Side-chain swaps in a minibinder against a TnsA endonuclease domain

The surface this binder covers is a stretch of β-strands, with a neighbouring helix at one side. It presents aromatic and aliphatic side chains, several charged groups, and backbone atoms available for hydrogen bonding. It belongs to a TnsA endonuclease N-terminal domain-containing protein from Burkholderiaceae, and the sequence used here may be just one domain of that protein.

Target sequence: MNNKYDAGDRVFAGQGKSHRPVRRVVRPTGAAFRGRFPSTKSDRPVSFESLLERDALLLFEFSPGVAAYREQPLFTFYRHGDRMRKYTPDFEVTFVDAGTRLIEVKPDYKLRDTEEVDRLTCLAEHFQRLGTDFQVLSETEIRRSPCLLGNLRL

The binder is a 64-residue miniprotein that meets this surface with its first two helices and the loop between them.

Starting binder sequence: MLDKIEERLAEKGEHFEFRREIAEEIRREIAKVKPEESVNVVIRVLEKHGLNSDVEKVKRVFFQ

Folding the sequences together gives this model.
């Protein structure tokens, strides 16, 4: 009886029905939601720093096309305006019989911020020049209905 | 120090990704040497991992 509480119990440290409602995290504070996610697709627990990141890990875990994933896979410097800025992606995802993709997880309200969109555009151009697959994964994409769970695609 | 090296690579148009495991190894090895040897450490670690195109990027910027 390994799933009496369903597969979610291995994902979170015992956060059944008693944790706060998900909607309280509409504007994440950052500090209250750090943890490690036990994964069958990683050789060690995967760290997350927000509830949205935790939900992204659930998406990766349940996507049949995802073979592996991990947090903070690399750093790079990119040009944003007149500055060189350091960047570390939130996650790296490896697809079955395919390559890897770098993932930046972003709340929907940040995708309405023109300065943030400009920065993400510069990042996308930077990775395109490197030949590296890069995706901004939105809150809407992460939190689709359960029938869409596992839709992270190549 | 590693951040400064990658930043200079990017400024010269040599875009670079430092994989976490490789970056961690480089940082450990840089801590064992004088700062002027840091670029040689980067090259040695990249060569160890067979990252020859990355080695050439570093050489183009630092060893003209």
């Amino acid at each position: 009886m390994n799933n009496k509480y369903d597969a979610g119990d291995r994902v979170f440290a015992g956060q059944g029905k008693s944790h706060r409602p998900v909607r309280r995290v509409v504007r994440p504070t950052g500090a209250a939601f750090r943890g490690r996610f036990p994964s069958t697709k990683s050789d060690r627990p995967v760290s997350f720093e927000s509830l949205l990141e935790r939900d992204a890990l659930l998406l990766f875990e349940f996507s049949p096309g995802v073979a592996a994933y991990r947090e903070q896979p690399l750093f790079t410097f990119y040009r944003h305006g007149d500055r060189m800025r350091k960047y570390t992606p939130d996650f790296e995802v490896t697809f079955v019989d395919a390559g890897t993709r770098l993932i930046e997880v972003k709340p929907d309200y940040k995708l309405r911020d023109t300065e943030e969109v400009d920065r993400l555009t510069c990042l996308a151009e930077h990775f395109q020049r490197l030949g590296t697959d890069f995706q901004v994964l939105s809150e809407t994409e992460i939190r689709r209905s359960p029938c869409l769970l596992g839709n992270l695609r190549l | 120090m590693l951040d400064k090296i990658e930043e200079r690579l990017a400024e010269k148009g040599e875009h670079f990704e430092f994989r976490r495991e490789i970056a961690e190894e480089i940082r450990r090895e840089i801590a064992k040497v004088k700062p002027e040897e840091s670029v040689n450490v980067v090259i040695r670690v990249l060569e160890k991992h067979g990252l020859n195109s990355d080695v050439e990027k570093v050489k183009r910027v630092f060893f003209q």

The structures and the effects on binding described here all come from computational prediction, and none is measured. The variants form a ranked series, in which each trial makes one swap in the parent sequence, meaning the best design so far, and is compared with it.

Trial 1. The swap F16→I replaces an aromatic ring in the binder's loop with a branched aliphatic side chain. F16 touches the target through a hydrogen bond from its own backbone to target T76. Predicted binding is much stronger, and the variant becomes the parent sequence. I16 keeps that bond, and binder H15 gains one to the backbone of target F77, while binder E7 and R19 lose their packing against target M84 and L74, respectively. These contacts do not readily explain so large a gain, though isoleucine may help the loop settle against the target strand.

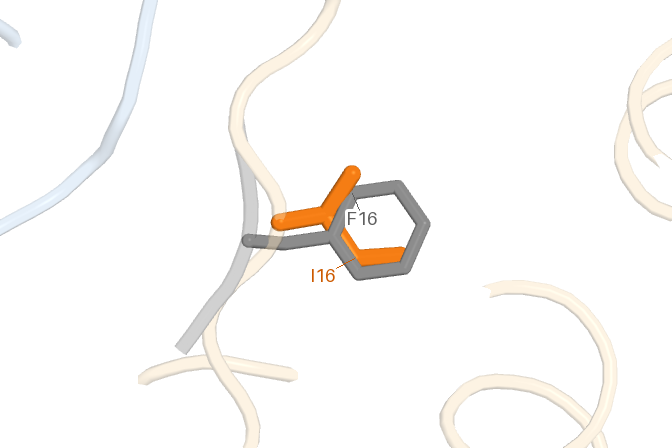
Close-up of F16→I, with the old side chain gray and the new one orange; target residues, blue in the close-ups, are here too distant to be drawn. Each close-up shows one of several predicted models, with close polar atoms joined by dashes; the text counts only contacts that most of the models share.

Trial 2. In the binder's first helix, D3 rests against target K86 and forms a salt bridge with it. D3→E keeps the charge and adds one methylene group. The swap is expected to reduce affinity, so D3 stays. E3 retains the salt bridge and touches target F75 and F77 as well as K86, so no lost contact accounts for the result. A longer, more flexible side chain may cost more to hold in place for the same ion pair.

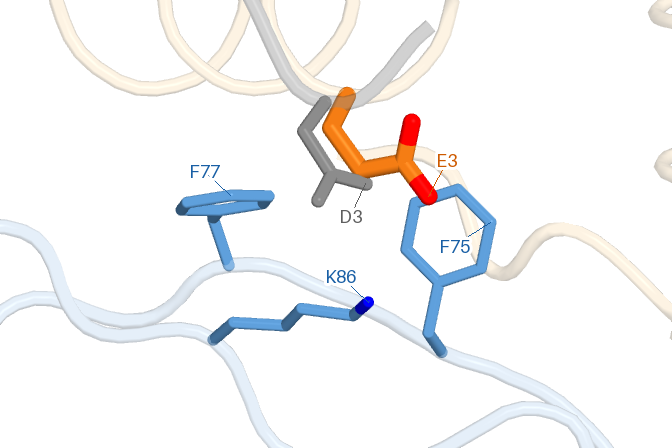
The swap D3→E, shown with target F75, F77 and K86.

Trial 3. I16→Q puts a polar amide at the loop position whose backbone bonds to target T76. Predicted binding is much weaker, and the parent sequence keeps I16. The variant cannot be placed on the target with confidence, so its contacts are unknown. Since glutamine has the same backbone groups as isoleucine, a reasonable inference is that the nonpolar side chain supports the loop shape needed for docking.

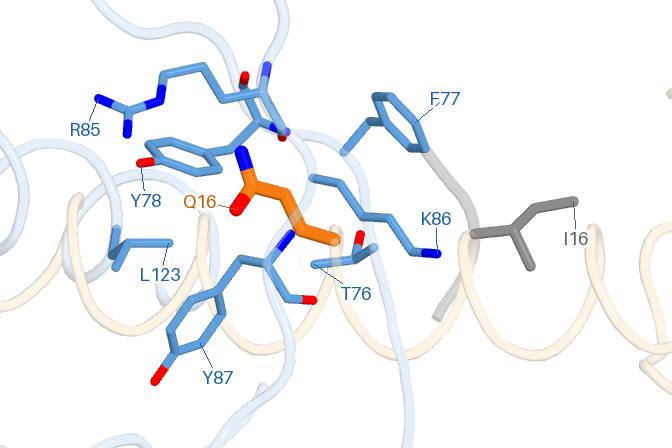
I16→Q, with the variant laid onto the parent's pose among target residues including T76, F77, Y78 and Y87.

Trial 4. Binder E7, in the first helix, lies against the ring of target F77, and E7→W exchanges its acidic side chain for a large aromatic one. Predicted binding is essentially unchanged, and the swap is not kept. W7 reaches target M84 in addition to F77, which suggests that covering more of this patch is not sufficient in itself.

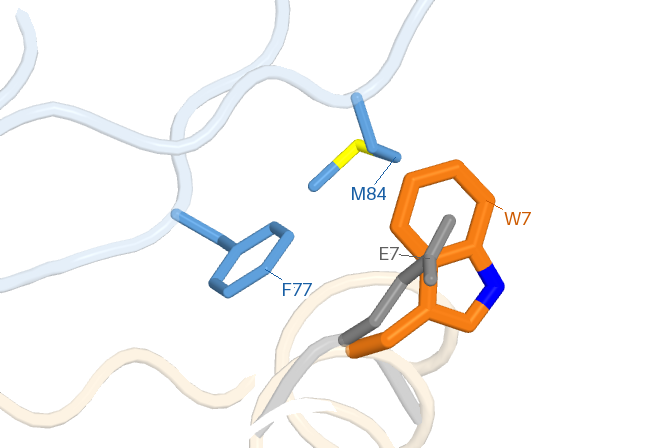
E7→W beside target F77 and M84.

Trial 5. At the same position, E7→M offers target F77 a flexible, nonpolar side chain in place of the glutamate that touches it. This swap is expected to enhance affinity, and M7 enters the parent sequence. Methionine contacts F77 just as glutamate does, so the difference probably lies in the character of the contact. It removes a negative charge from beside an aromatic ring, and it may adapt to the surface more easily than rigid tryptophan.

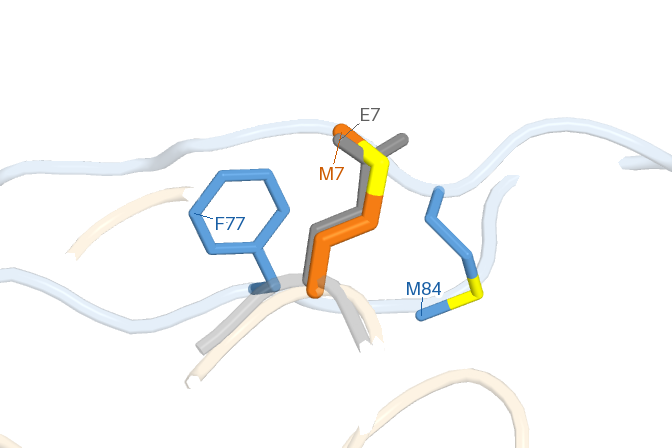
E7→M, drawn with target F77 and M84.

Trial 6. E6→A trims a first-helix side chain to a methyl group. Binder E6 lies against target F75 and F77 and accepts a hydrogen bond from the F77 backbone. Predicted binding becomes much stronger, and A6 is carried forward. Alanine gives up the hydrogen bond but still touches both phenylalanines, while binder M7 now reaches target M84 and binder A10 meets target F77. The small residue probably lets the helix sit more snugly, and it spares the cost of stripping water from a carboxylate.

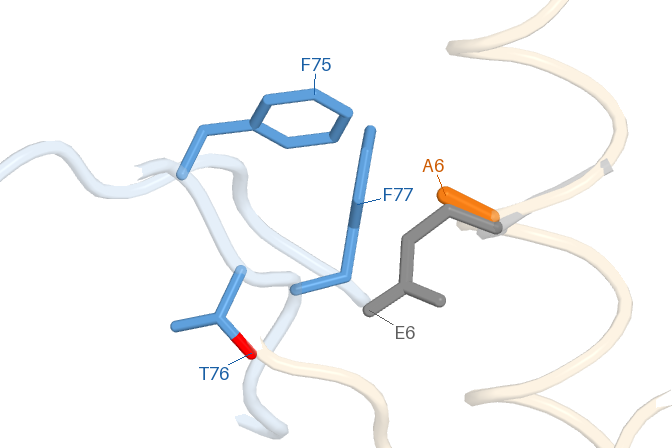
E6→A against target F75, T76 and F77.

Trial 7. Loop residue F18 of the binder pairs with target F75 through a hydrogen bond between their backbones, and also packs against it. With F18→I, predicted affinity stays about level, and F18 remains. I18 preserves both interactions. The backbone bond needs no particular side chain, and an aliphatic group apparently serves as well as a ring for the packing.

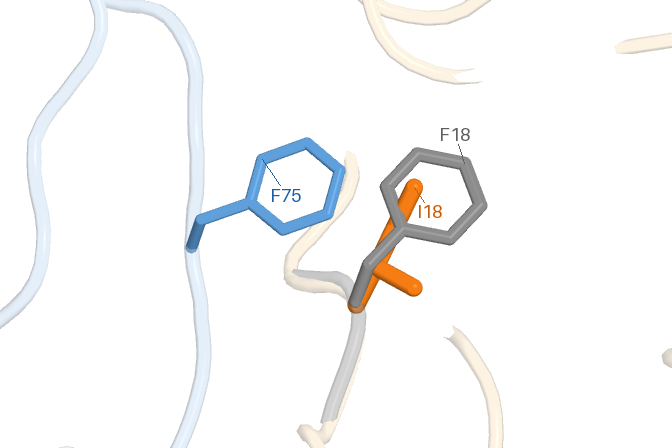
F18→I next to target F75.

Trial 8. R20→K exchanges one positive side chain for another in the binder's second helix. R20 donates hydrogen bonds to the backbones of target E71 and Q72, pairs its own backbone with that of target P73, and sits near the like charge of target R70. No appreciable change in affinity is expected, and the parent sequence stands. K20 keeps only the bond to P73. The lost hydrogen bonds may be balanced by relief from the repulsion with R70.

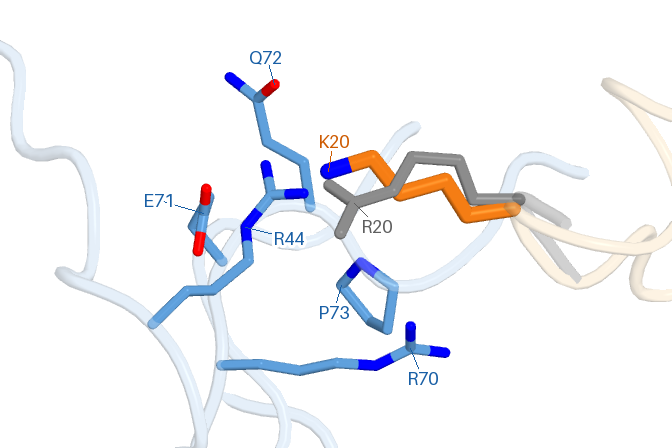
R20→K, with target R44, R70, E71, Q72 and P73.

Trial 9. Binder M7 now touches both F77 and M84 of the target, and M7→K introduces a positive charge there. Predicted binding is about as strong as before, so methionine is retained. K7 touches the same two residues, probably using its methylene groups while its amine stays near water. Taken together, the variants at this position suggest a preference for a long, flexible side chain without a negative charge.

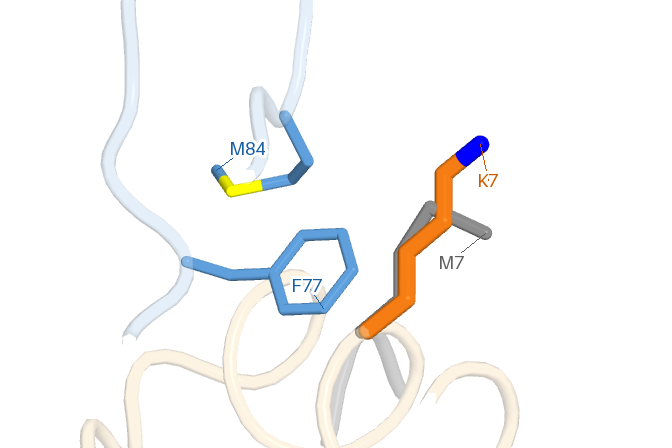
M7→K alongside target F77 and M84.

Trial 10. E17→F places an aromatic ring in the binder's loop, where glutamate contacts target L74, F127, L130 and T132 and forms a hydrogen bond to T132. The swap has little effect on predicted binding and is set aside. F17 touches only L74 and L130. Nearby, binder H15 gains contact with target R129 but loses its bond to the target F77 backbone. Greater hydrophobicity beside the two leucines may just offset the interactions given up.

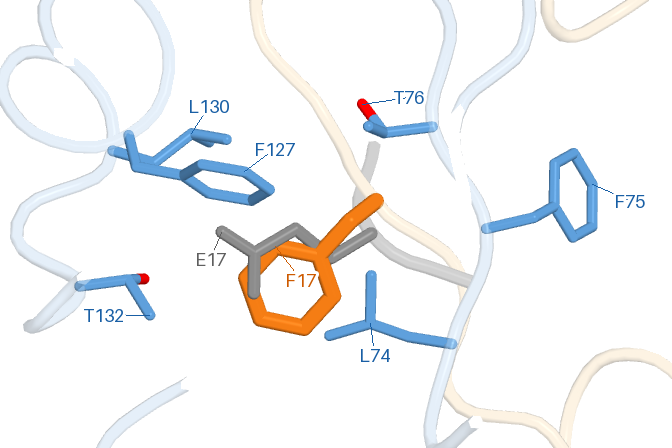
E17→F among target residues including L74, F127, L130 and T132.

Trial 11. The methyl group of binder A6 sits against target F75 and F77, and A6→L enlarges it to a branched hydrophobic side chain. This is expected to reduce affinity greatly, and the parent sequence keeps alanine. L6 touches both phenylalanines and target T76 as well, yet its bulk probably hinders the helix from seating on the strand. Both charged glutamate and nonpolar leucine fare much worse than alanine, which points to size as the main constraint.

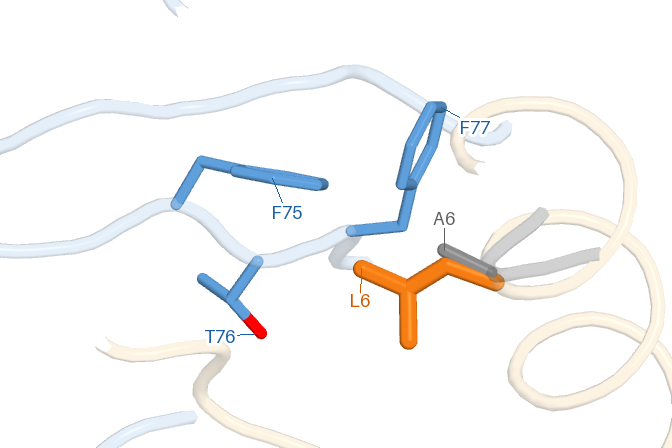
A6→L, shown with target F75, T76 and F77.

Trial 12. E21→D shortens an acidic side chain in the binder's second helix that forms a salt bridge with target R70. Predicted binding hardly moves, and E21 is kept. D21 makes no persistent contact with the target. The bridge therefore seems to contribute little, as is common for ion pairs that compete with surrounding water.

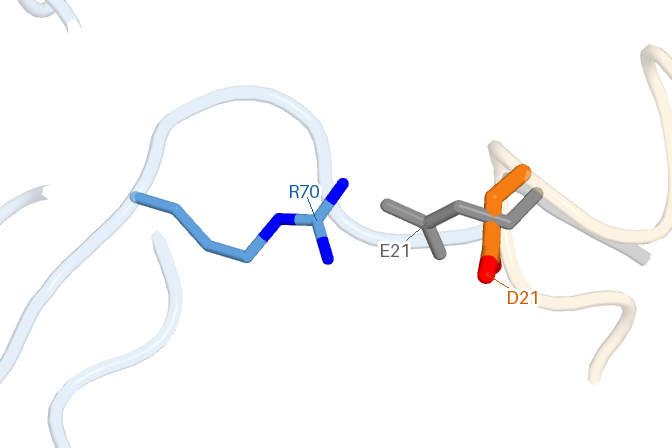
E21→D near target R70.

Trial 13. In the binder's loop, H15 leans on H126 and L130 of the target helix and forms a hydrogen bond to the backbone of target F77. H15→I leaves expected affinity about the same, and the parent sequence is unchanged. I15 keeps both helix contacts but lacks the hydrogen bond, and binder E17 loses touch with target F127. Packing against the helix may be the more important role here, or the added hydrophobicity may make up for the losses.

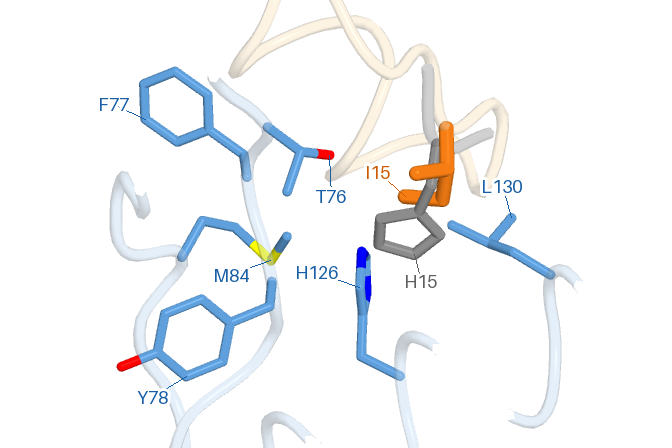
H15→I, with target residues including F77, H126 and L130.

Trial 14. R27→I removes a positive charge from the binder's second helix, where it lies close to the like charge of target K86. The swap is predicted to be roughly neutral for binding and is not adopted. I27 has no lasting contact with the target. Any repulsion from the arginine is probably mild, perhaps because both long side chains can move and are screened by solvent.

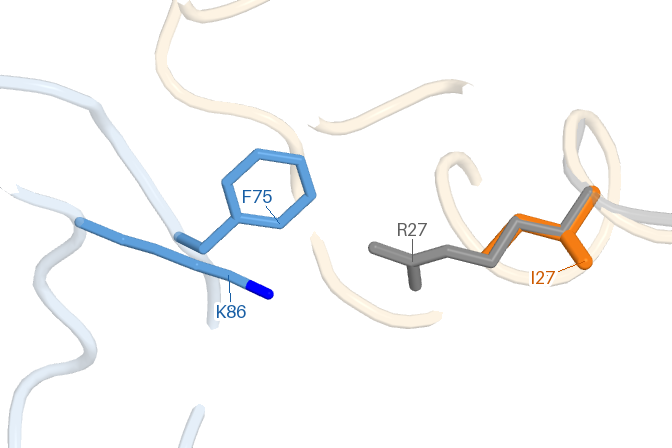
R27→I, drawn with target F75 and K86.

Trial 15. I16→T keeps a β-branched side chain in the binder's loop but makes it smaller and gives it a hydroxyl. The contact of I16 is still its backbone hydrogen bond to target T76. Predicted binding is far weaker, so isoleucine stays. No reliable docked arrangement emerges for the variant. Branching alone is apparently insufficient, and the size or nonpolar character of isoleucine seems to be needed.

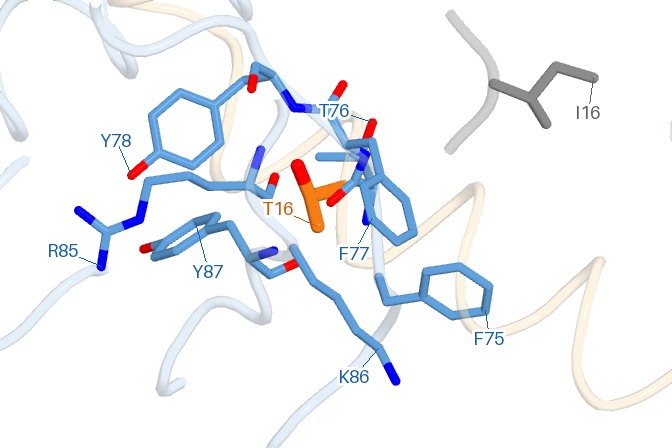
I16→T, with the variant superimposed on the parent's pose near target residues including F75, T76, F77 and Y78.

Trial 16. Binder A23 touches target F75 from the second helix, and A23→M lengthens its side chain considerably. Expected affinity is much the same, and A23 is retained. M23 contacts F75 and finds no additional partner. Unlike binder position 6, this site seems to have room for a larger residue, although the extra atoms bring no evident benefit.

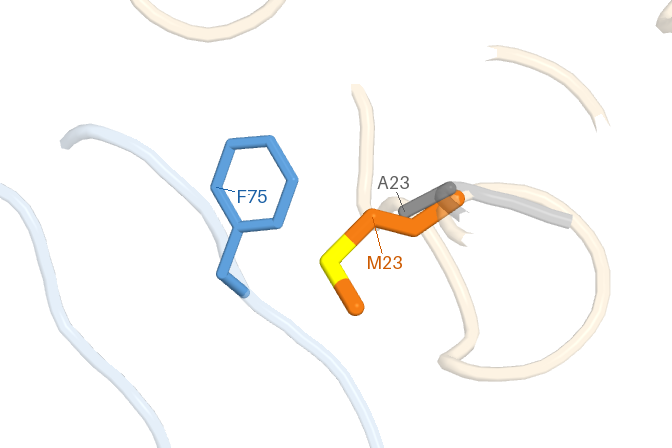
A23→M beside target F75.

Trial 17. I16→H places a polar aromatic ring on the loop residue whose backbone bonds to target T76. The swap is expected to reduce affinity sharply, and I16 remains. The binder shifts on the target, leaving H16 without a stable contact. Binder D3 loses its packing against target K86, binder A6 parts from target F75, and binder H15 loses its bond to the target F77 backbone. Such widespread losses suggest that position 16 helps set the placement of both the loop and the first helix.

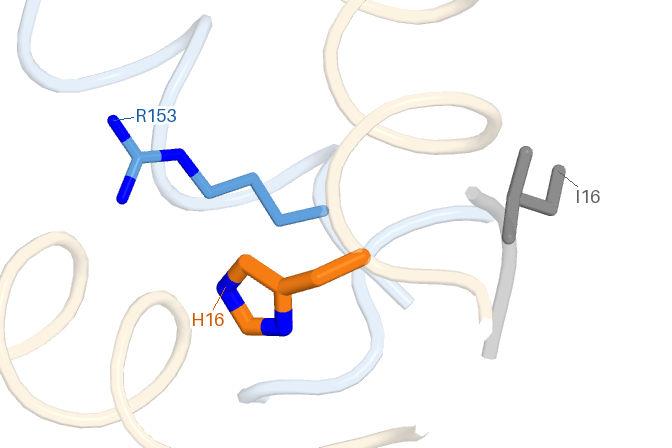
I16→H, with the parent binder laid onto the variant's pose and target R153 drawn.

The best design of the series carries F16→I + E7→M + E6→A. Its predicted binding is much stronger than that of the starting sequence, and its interface is modelled with confidence.

Final binder sequence: MLDKIAMRLAEKGEHIEFRREIAEEIRREIAKVKPEESVNVVIRVLEKHGLNSDVEKVKRVFFQ

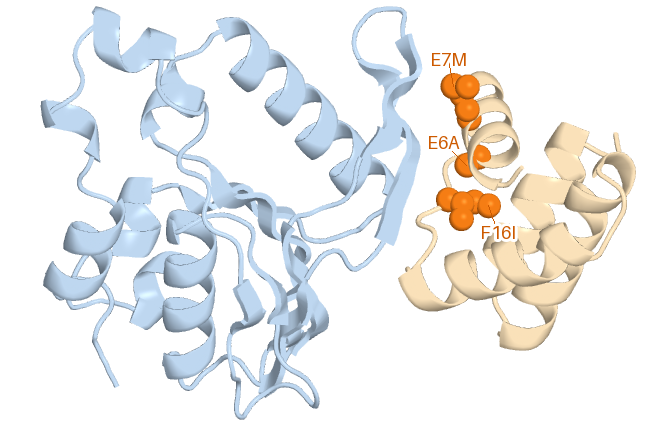
The whole final complex, with the target pale blue, the binder pale orange, and the side chains that differ from the start as orange spheres.

Against this target, the predictions favor a binder that lays its backbone along target P73 to F77 and covers the rings of F75 and F77 with a closely fitting helix. Binder positions 16, 18 and 20 supply the backbone hydrogen bonds. Binder L2, A6, M7, A10, F18 and A23 cover the nonpolar patch formed by target F75, F77 and M84, while binder H15 and E17 reach the target helix around L130.

The strongest predicted preferences are at binder positions 16 and 6. Position 16 favors nonpolar, aliphatic isoleucine, with phenylalanine, glutamine, threonine and histidine all far behind. Position 6 favors small alanine, and bulkier glutamate and leucine are best avoided despite their extra contacts. Position 7 does best with a flexible, non-acidic chain such as methionine or lysine, and position 3 favors aspartate over glutamate opposite target K86.

Binder positions 15, 17, 18, 20, 21, 23 and 27 each tolerate the one alternative tried, without a predicted gain. Adding bulk or adjusting charged side chains at these sites counts for less in the predictions than the choice of residue at position 16 and the fit of the first helix against the target's two phenylalanines.